# What does an HD domain ask of the protein that grips it?

Start with a histidine that sits directly beside an aspartate. This pair gives the HD-domain family its name, and in many members it helps hold a metal ion. Here it lies in the surface a 70-residue minibinder must cover on an HD domain-containing protein from Dikarya. What should a binder place against it, and against the greasy ground around it?

The structures and outcomes below are computed, not measured: likely, but unverified, predictions from a structural model.

Target sequence: MTEWLKLNNEMLFVACICHDLGASERYNGPQRFEVEGADAAADLLRAFQRSESEVHEVWTAIALHTSPGIAERITRLARLVRNGVLIDFRPAIRAAVEAVDYGITVEDALPRLEIEKVLGDAVVQQAIQTPDTKAPAASWPGILYRSSCDDPTWTGVNRAF

Starting binder: MYRFSSKFRKFYDAFQERNEALAALVKELEERNPDGSGLTEEEKRLRRDAIILVHSFSMYELFARFFVRQ

Co-folded model of the target and the binder:
């Protein structure tokens, strides 16, 4: 793992900073948010003149970051991004990898600011506009969208998050 | 500690500085309107986008720095 990180840290950085960009208004587009974020990362890496092999690996990691079972198996980068998402949002997983104290340090400097609600709501707002492309049935946006449709009065973190 | 090329390290440093500014922006918007009801639509959009971007940087800090410590 450490040797891989020395050689691949730039790819991991770009994958991490871009993986949710498609949920922002600025990077919103016609495709589901995972694809919009992946396309943004591909554009960035091409601007840095990175190889198409590197571009494809980062694209895949971002496009699949909400697809459990696939992301963990398709590439090492996709698996690491997926695990990062789980460590970020799942307290039991964060505890299992012994990152609770480090997470407190990070979150003291960069508060969460209710990111679970903000992100979940952003994905649903995009899905309302064009549900067939933004929220296909067998997708994480799809389950968030269905949860919102089932109870439009819910005000907390989306129950399917 | 991490191996960034010279050009990419410059990008990383600029991105980190921008995230600090974005976090400060969110704090100012909350101070300007503590109940959240008075933000313009532009300010709501900027706040949402800033939170998403800052959080994605926080995930890199948590994930990548943790693996280096192993």
């Amino acid at each position: 793992m450490t040797e891989w990180l020395k050689l691949n840290n730039e790819m991991l950085f770009v994958a991490c900073i871009c993986h949710d960009l498609g949920a922002s208004e600025r990077y919103n587009g016609p495709q589901r948010f995972e694809v919009e974020g992946a396309d943004a990362a591909a554009d960035l890496l091409r601007a840095f003149q990175r190889s198409e092999s590197e571009v494809h690996e980062v694209w895949t990691a971002i496009a699949l970051h909400t697809s459990p079972g696939i992301a963990e198996r398709i590439t090492r980068l996709a698996r690491l991004v997926r695990n990062g998402v789980l460590i970020d949002f799942r307290p039991a997983i964060r505890a299992a990898v012994e990152a609770v104290d480090y997470g407190i340090t990070v979150e003291d400097a960069l508060p969460r600011l209710e990111i679970e609600k903000v992100l979940g709501d952003a994905v649903v707002q995009q899905a309302i506009q064009t549900p067939d492309t933004k929220a296909p049935a067998a997708s994480w946006p799809g389950i968030l969208y269905r949860s919102s449709c089932d109870d439009p009065t819910w005000t907390g973190v989306n129950r399917a998050f | 500690m991490y191996r960034f090329s010279s050009k990419f390290r410059k990008f990383y440093d600029a991105f980190q500085e921008r995230n600090e500014a974005l976090a400060a922006l969110v704090k100012e918007l909350e101070e300007r309107n503590p109940d959240g009801s008075g933000l313009t639509e532009e300010e709501k959009r900027l706040r949402r986008d800033a939170i998403i971007l800052v959080h994605s940087f926080s995930m890199y800090e948590l994930f990548a720095r943790f693996f280096v410590r192993q």

The pair is the target's H19 and D20. The binder has a short N-terminal loop and two helices. Helix 1 lays F8 and F11 near the target's F13 and F48. Helix 2 runs from R48 and D49, near the target's E25, past H55, which hydrogen-bonds to the target's D88, to F66 near V97. This design is the first reference. Each variant is compared with the reference of the moment and replaces it only if it is predicted to bind better.

## 1. Loop position 2 and helix position 58

What happens if the binder's loop loses a hydroxyl through Y2->F, while S58->R puts a long, charged side chain on helix 2?

Result: The pair is predicted to boost binding, so F2 and R58 enter the reference. Y2 touches the target's N9; F2 keeps that and adds L5. S58 only packs on L110, whereas R58 also reaches R112, hydrogen-bonds to the backbone of P111 and forms a salt bridge with D88. Arginine's reach and positive charge probably help, despite the like charge of nearby R112, but the two mutations are not separated.

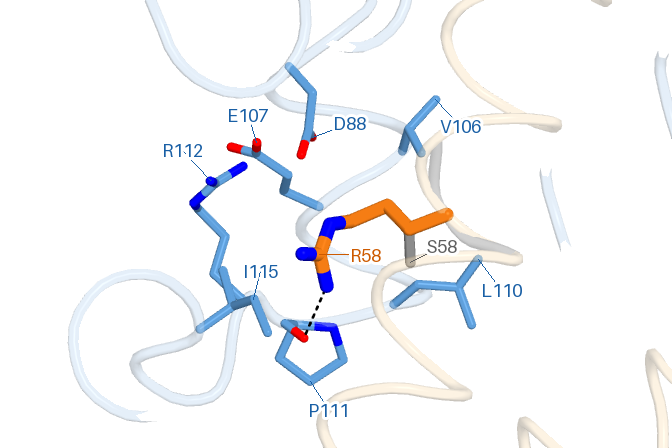
Close-up of S58->R (new side chain orange, old one gray) with target residues D88, L110, P111 and R112 in blue. The close-ups each come from a single predicted structure, whose polar contacts are dashed; the description keeps to bonds found in a majority of the models.

## 2. Helix positions 11 and 56

Can the interface accept two polar amides, F11->Q on helix 1 and S56->N on helix 2?

Result: Together they are predicted to diminish binding, and the reference stays. F11 packs on the target's F13, I17, L44 and F48; Q11 holds none of them steadily. N56, by contrast, keeps S56's contact with I17 and adds hydrogen bonds to H19 and to the backbone of I17. The likeliest reason for the loss is the polar side chain at 11, where the surroundings are greasy.

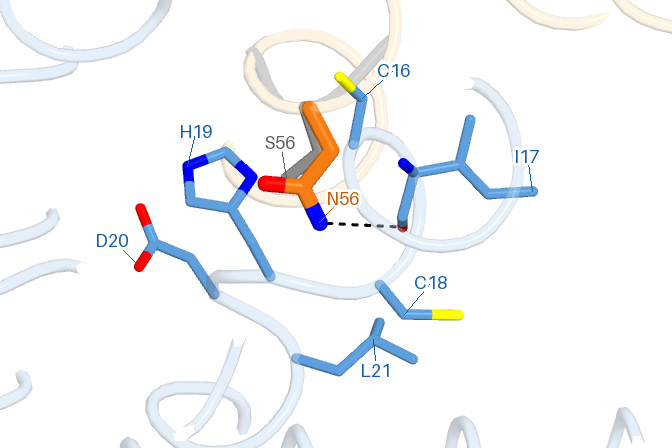
Close-up of S56->N with target residues I17, H19 and D20.

## 3. Positions 4, 49, 66 and 67

How does the binder fare with F4->D in the loop and D49->S, F66->W and F67->Q along helix 2?

Result: Weaker binding is predicted, and the reference is unchanged. D4 gives up F4's packing on the target's N9, E10 and F13. S49 loses the hydrogen bonds D49 makes to the backbone of E25 and R26. W66 still packs on V97 and A99 but drops E98 and Y102, and Q67 makes only slight contacts. An aspartate probably suits position 4 poorly, being charged beside greasy F13 and of like charge to E10. The other three mutations may share the blame.

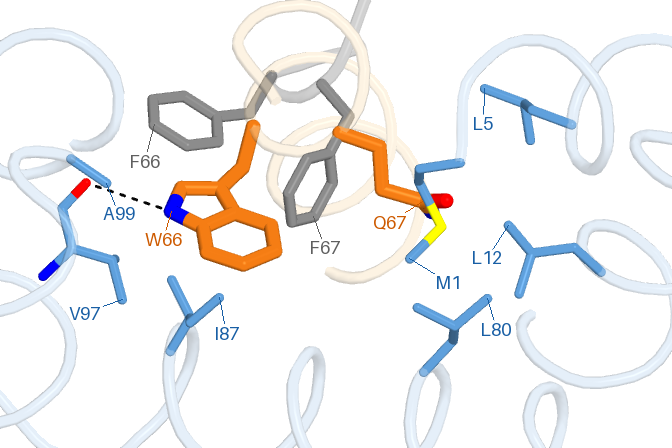
Close-up of F66->W and F67->Q with target residues L5, L80, V97 and A99.

## 4. Positions 8, 15, 55 and 66

What if side chains shrink at F8->L and F15->G on helix 1 and at H55->S on helix 2, while F66->R brings a charge near the binder's C-terminus?

Result: This variant is predicted to diminish binding, and it is not kept. L8 holds all of F8's partners: the target's E10, F13, V14 and F48. G15 loses F13 and I17. S55 keeps I115 but not the hydrogen bonds H55 makes to D20 and D88. R66 gives up V97 packing, E98 and A99, though it bonds to the backbone of V97. The small serine probably cannot replace histidine's polar reach, but four mutations came together.

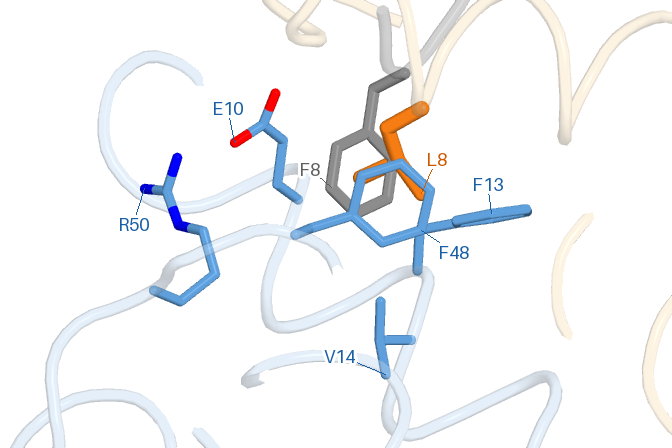
Close-up of F8->L with target residues E10, F13, V14 and F48.

## 5. Positions 8, 12, 58 and 60

Does a lysine at F8->K pay its way beside the target's acidic E10, when Y12->F, R58->K and Y60->F come with it?

Result: Binding is predicted to diminish sharply, so the reference holds. K8 does form a salt bridge with E10, but it abandons F13, V14 and F48 and sits near the like charge of R50. F12 gains E10 and V14. K58 loses the salt bridge with D88, and F60 loses the hydrogen bond to N9 and the contact with L12. Trading greasy contact for charge at position 8 is a plausible cause, though not an isolated one.

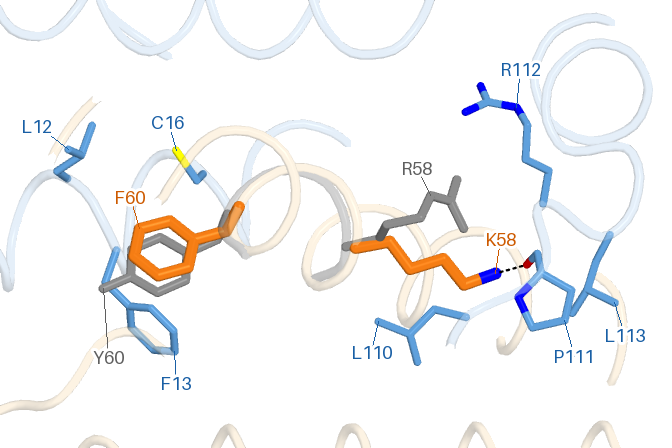
Close-up of R58->K and Y60->F with target residues F13, C16, L110 and P111.

## 6. Positions 45, 58, 64 and 65

Can helix 2 be retuned with R45->L, R58->K, A64->D and R65->M?

Result: The model expects binding to diminish; nothing is carried forward. L45 still packs on the target's E25. K58 loses D88, P111 and R112 but picks up V106, E107 and a bond to the backbone of L110. D64 makes only slight contact with Y102, while M65 packs on both Y102 and A99. Gains and losses are mixed, and these contacts do not single out a cause.

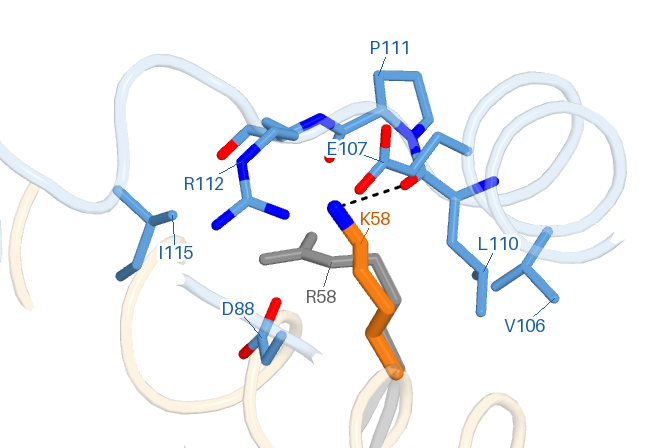
Close-up of R58->K with target residues D88, V106, E107 and L110.

## 7. Helix positions 60 and 63

What if Y60->R sends a charge among the target's L12, F13 and C16, next to a smaller side chain at F63->I?

Result: The double variant is predicted to diminish binding and is set aside. R60 keeps F13 and C16 but loses L12 and Y60's hydrogen bond to N9. I63 keeps L12, L80 and G84 while losing N83 and I87. In the loop, S5 also drops its hydrogen bonds to E10. A charged arginine probably fits poorly in so greasy a spot, though I63 is not cleared by this test.

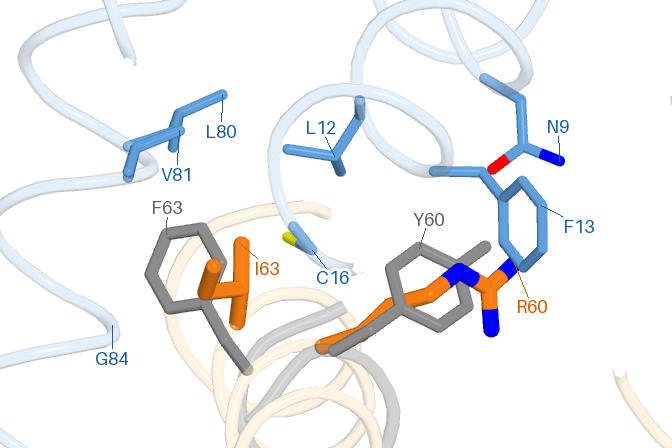
Close-up of F63->I and Y60->R with target residues N9, L12, F13 and G84.

## 8. Positions 8 and 55

Two mutations seen in a larger set now stand as a pair: what do F8->L and H55->S do without the others?

Result: Again binding is predicted to diminish, and the reference remains. L8 now barely reaches the target's E10 and loses F13, V14 and F48. S55 keeps only I115, giving up H19, F89 and the hydrogen bonds to D20 and D88. So the losses at 15 and 66 are not needed for a worse result. Which of these two matters more stays open.

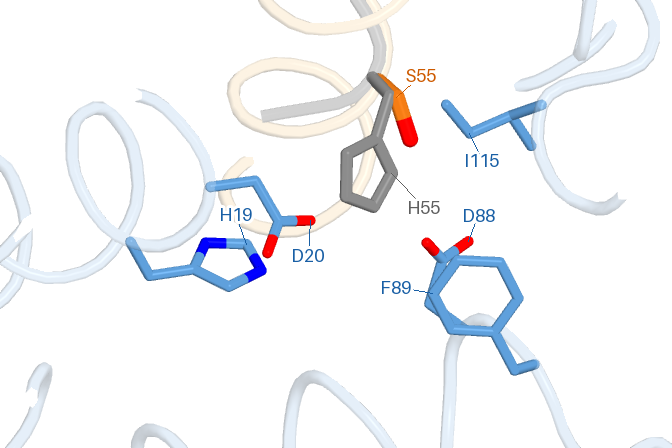
Close-up of H55->S with target residues H19, D20, D88 and I115.

## 9. Positions 8 and 69

Is a flexible, greasy side chain enough at F8->M, with R69->K keeping its positive charge near the binder's end?

Result: Predicted binding is about the same, so the reference is retained. M8 keeps the target's E10, F13 and F48 and loses only V14. K69 lets go of Y102, which R69 touches. Methionine is large and nonpolar like phenylalanine, which probably explains why so little changes.

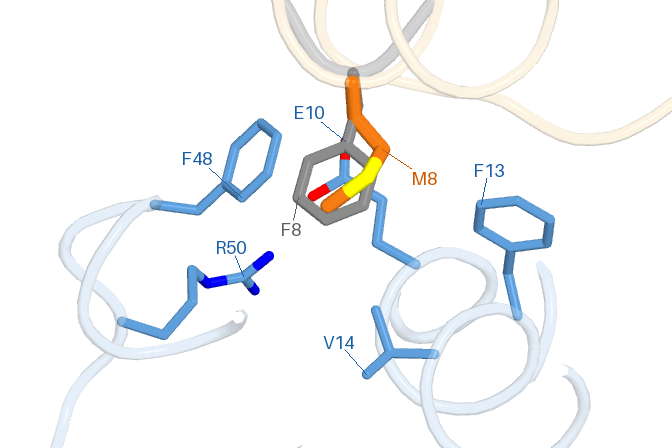
Close-up of F8->M with target residues E10, F13, V14 and F48.

## 10. Positions 12 and 61

Does it matter that the binder loses an aromatic ring at Y12->K and an acid at E61->S?

Result: Yes, by prediction: the variant is expected to diminish binding and is dropped. Yet K12 still packs on the target's F13, and position 61 keeps its backbone hydrogen bond to Y102. The losses appear nearby, where F4 leaves F13, K7 leaves F48 and S5's side chain loses its bond to E10. The contacts at the mutated sites do not explain the result.

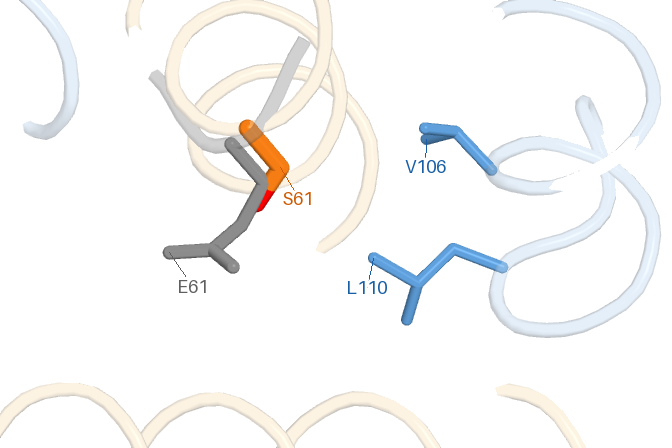
Close-up of E61->S with target residues V106 and L110.

## 11. Positions 8 and 66

Could F8->H find polar partners on the target, while F66->G strips a side chain from the far end of helix 2?

Result: The prediction is diminished binding, with no change to the reference. H8 does find hydrogen bonds, to E10 and R50, but loses F13, V14 and F48. G66 loses V97, E98, A99 and Y102. Polar contacts probably do not repay the greasy contact lost at position 8, and the bare glycine may cost as much.

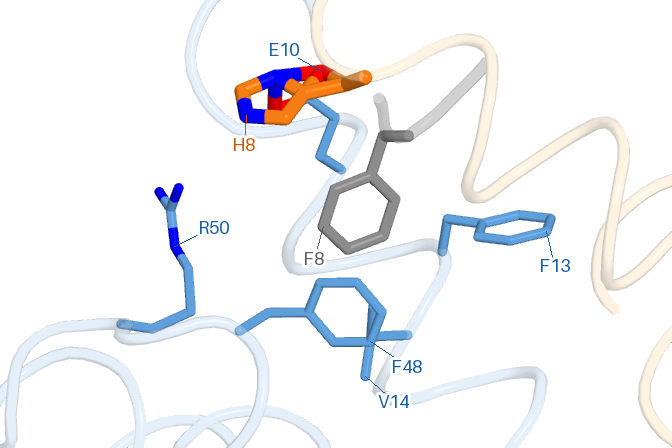
Close-up of F8->H with target residues E10, F13, F48 and R50.

## 12. Positions 15 and 60

What is the price of removing a ring at F15->G and a hydroxyl at Y60->F?

Result: Little, it seems: predicted binding is about the same, and the reference is kept. G15 loses the target's F13 and I17. F60 gives up the hydrogen bond to N9 but still packs on L12, F13 and C16. Keeping the aromatic ring at 60 probably preserves most of what that site offers, although opposing effects could also cancel.

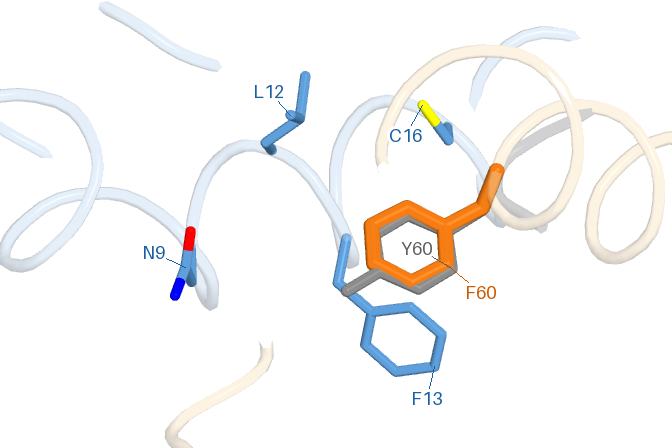
Close-up of Y60->F with target residues N9, L12, F13 and C16.

## 13. Positions 12 and 49

Can a greasy D49->M replace an acid near the target's E25, alongside Y12->F on helix 1?

Result: This variant is predicted to diminish binding, so D49 and Y12 stay. F12 packs on the target's F13 just as Y12 does. M49 finds Y27 but loses S24, E25 and the hydrogen bonds to the backbone of E25 and R26. Methionine's nonpolar side chain cannot replace those bonds, a likely part of the loss.

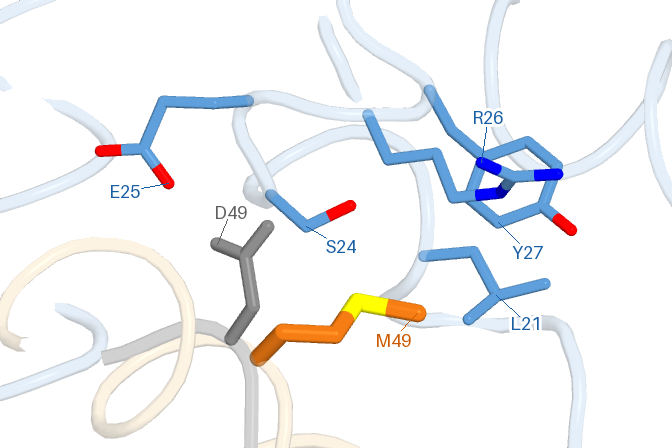
Close-up of D49->M with target residues S24, E25, R26 and Y27.

## 14. Positions 2, 4, 5 and 53

How much does the N-terminal loop contribute? Try F2->L, F4->I and S5->A, with F2's opposite, a larger side chain, at L53->F on helix 2.

Result: Binding is predicted to diminish strongly, and the reference survives. L2 barely meets the target's N9; I4 keeps F13 but loses N9 and E10; A5 loses both of S5's hydrogen bonds to E10. F53 gains L21, R26 and Y27, without rescuing the variant. Smaller, less polar loop side chains probably hold this edge less well, but no single one can be blamed.

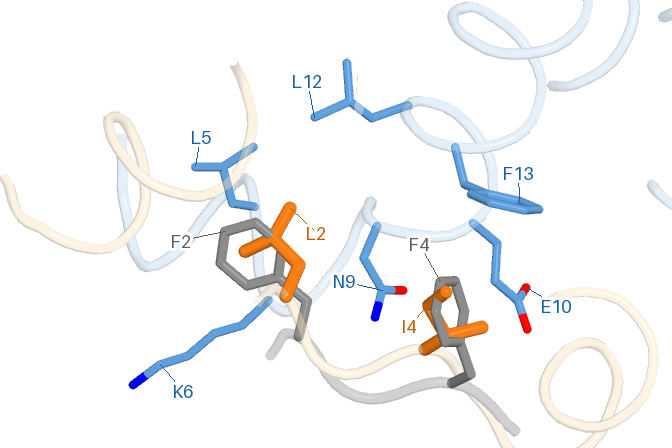
Close-up of F4->I and F2->L with target residues L5, N9, E10 and F13.

## 15. Positions 58 and 64

Might an aromatic do arginine's job at R58->Y, with A64->L adding bulk nearby?

Result: Roughly unchanged binding is predicted, and the reference is not replaced. Y58 swaps the salt bridge with the target's D88 for packing on D88, V106, E107 and L110, and for hydrogen bonds to R94, E107 and R112. L64 packs on L5 and L12. Meanwhile V26 loses L113 and K27 loses P111, so gains and losses may offset each other.

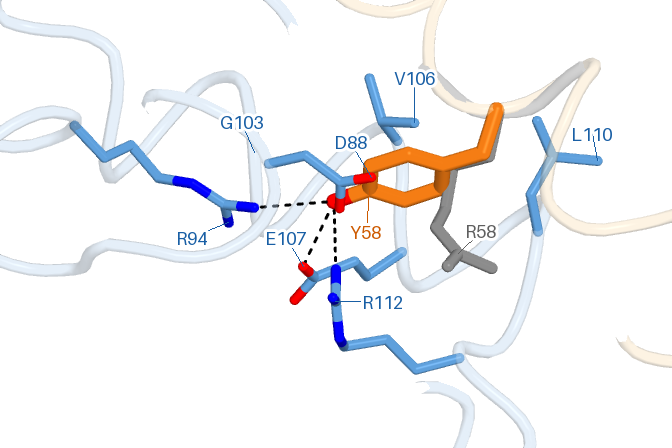
Close-up of R58->Y with target residues D88, R94, E107 and R112.

## 16. Positions 7, 8, 45 and 47

What follows from K7->V, F8->Y, R45->K and R47->F, two mutations on each helix?

Result: The predicted effect is to diminish binding by a large margin; the reference stands. V7 loses the target's F48. Y8 keeps E10 and F13 but loses V14 and F48. K45 still packs on E25, and F47 gains no steady contact. Tyrosine's added hydroxyl may suit the greasy surroundings of position 8 poorly, but the size of the drop cannot be assigned to one mutation.

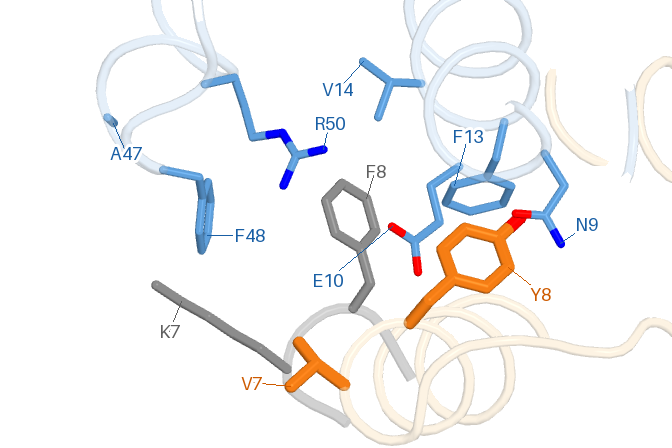
Close-up of F8->Y and K7->V with target residues E10, F13, V14 and F48.

## 17. Positions 60 and 66

If a ring matters at these two sites, what do Y60->N and F66->G do?

Result: They are predicted to diminish binding strongly, and neither is kept. N60 holds only the target's F13, losing L12, C16 and the hydrogen bond to N9. G66 loses V97, E98, A99 and Y102. A small polar side chain and a bare glycine probably leave greasy surface poorly covered.

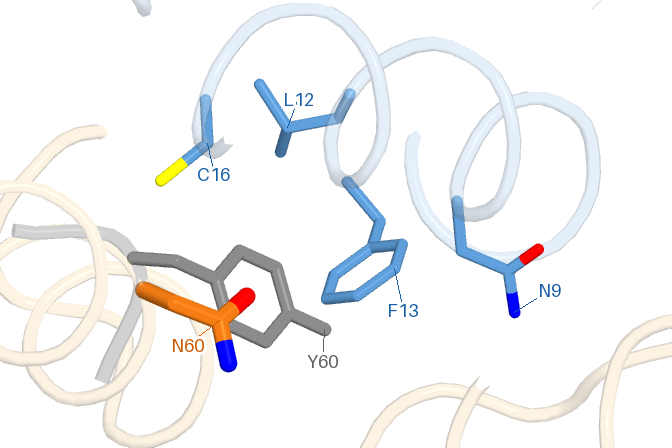
Close-up of Y60->N with target residues N9, L12, F13 and C16.

## 18. Positions 2 and 12

Does the loop need its greasy tip, or will F2->Q do, paired with Y12->F?

Result: Predicted binding diminishes, and F2 and Y12 remain in the reference. Q2 loses both the target's L5 and N9, while F12 keeps F13. The polar glutamine probably packs poorly against L5. Elsewhere, H55 leaves D20 and F66 leaves A99 and Y102, so the cause may be shared.

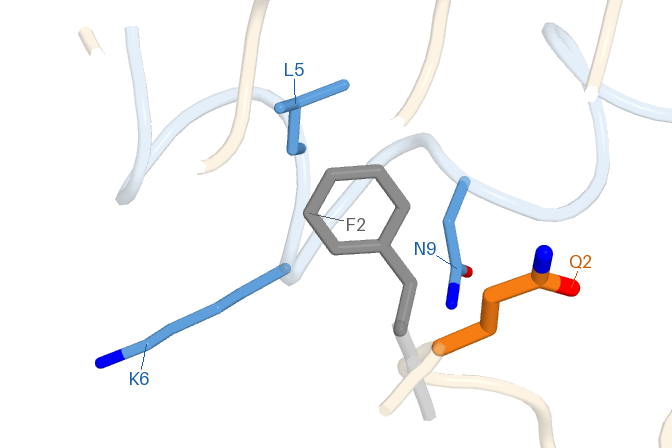
Close-up of F2->Q with target residues L5, K6 and N9.

## 19. Positions 56, 60, 63 and 67

What if one face of helix 2 is rebuilt with S56->N, Y60->F, F63->I and F67->W?

Result: The set is predicted to boost binding, and all four mutations join the reference. N56 hydrogen-bonds to the target's H19 and to the backbone of I17 and D20. F60 keeps L12, F13 and C16 but not the bond to N9. I63 packs on C16 and G84. W67 goes beyond F67's contact with L5, packing on N8, L12 and L80 and hydrogen-bonding to N9. The large, aromatic tryptophan probably helps, though no test isolates it. R58 loses its salt bridge with D88 here, so that bridge is not indispensable.

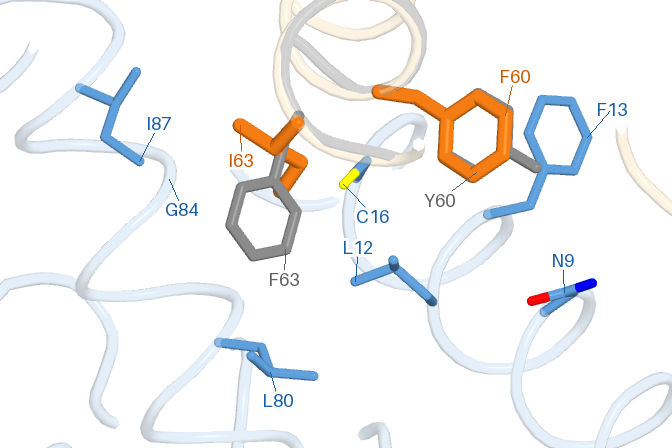
Close-up of F63->I and Y60->F with target residues L12, F13, C16 and G84.

## The best design

The last reference is the overall best, and its binding is predicted to be far stronger than the starting design's. It carries Y2->F, S58->R, S56->N, Y60->F, F63->I and F67->W.

Final binder: MFRFSSKFRKFYDAFQERNEALAALVKELEERNPDGSGLTEEEKRLRRDAIILVHNFRMFELIARFWVRQ

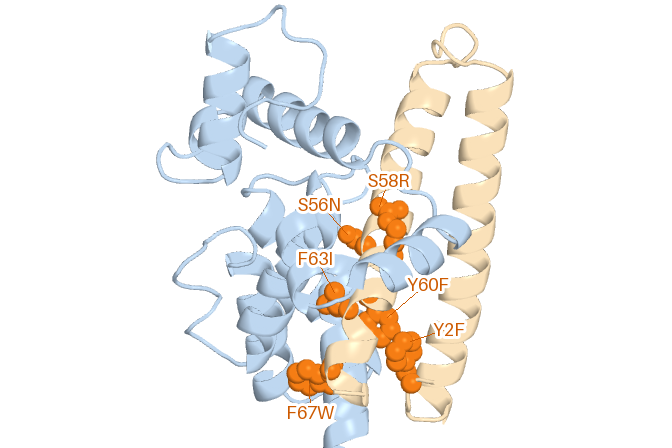
The whole final complex, target pale blue and binder pale orange, with the side chains that differ from the start as orange spheres.

## What this target wants from a binder

The predictions favor greasy side chains on helix 1. Position 8 faces the target's F13, V14 and F48: phenylalanine serves, methionine appears tolerable, and the variants with leucine, lysine, histidine or tyrosine all fare worse in company. Keep F11 nonpolar too. F15 looks less critical.

In the loop, they favor phenylalanine at 2 and 4, and S5, which bonds to E10.

On helix 2, D49 suits the backbone at E25 and R26, and H55 suits the polar group of H19, D20 and D88. N56 can add bonds there. Position 60 wants an aromatic ring near L12, F13 and C16; avoid arginine or asparagine. Phenylalanine at 66 outlasts every replacement tried, and tryptophan at 67 belongs to the best set. At 58, a long side chain that reaches the L110 to R112 loop is favored, with arginine kept and tyrosine about equal in company.

Above all, avoid paying for a new charge or hydrogen bond with lost greasy contact. Most mutations were tested together, so treat these preferences as leads to test one at a time.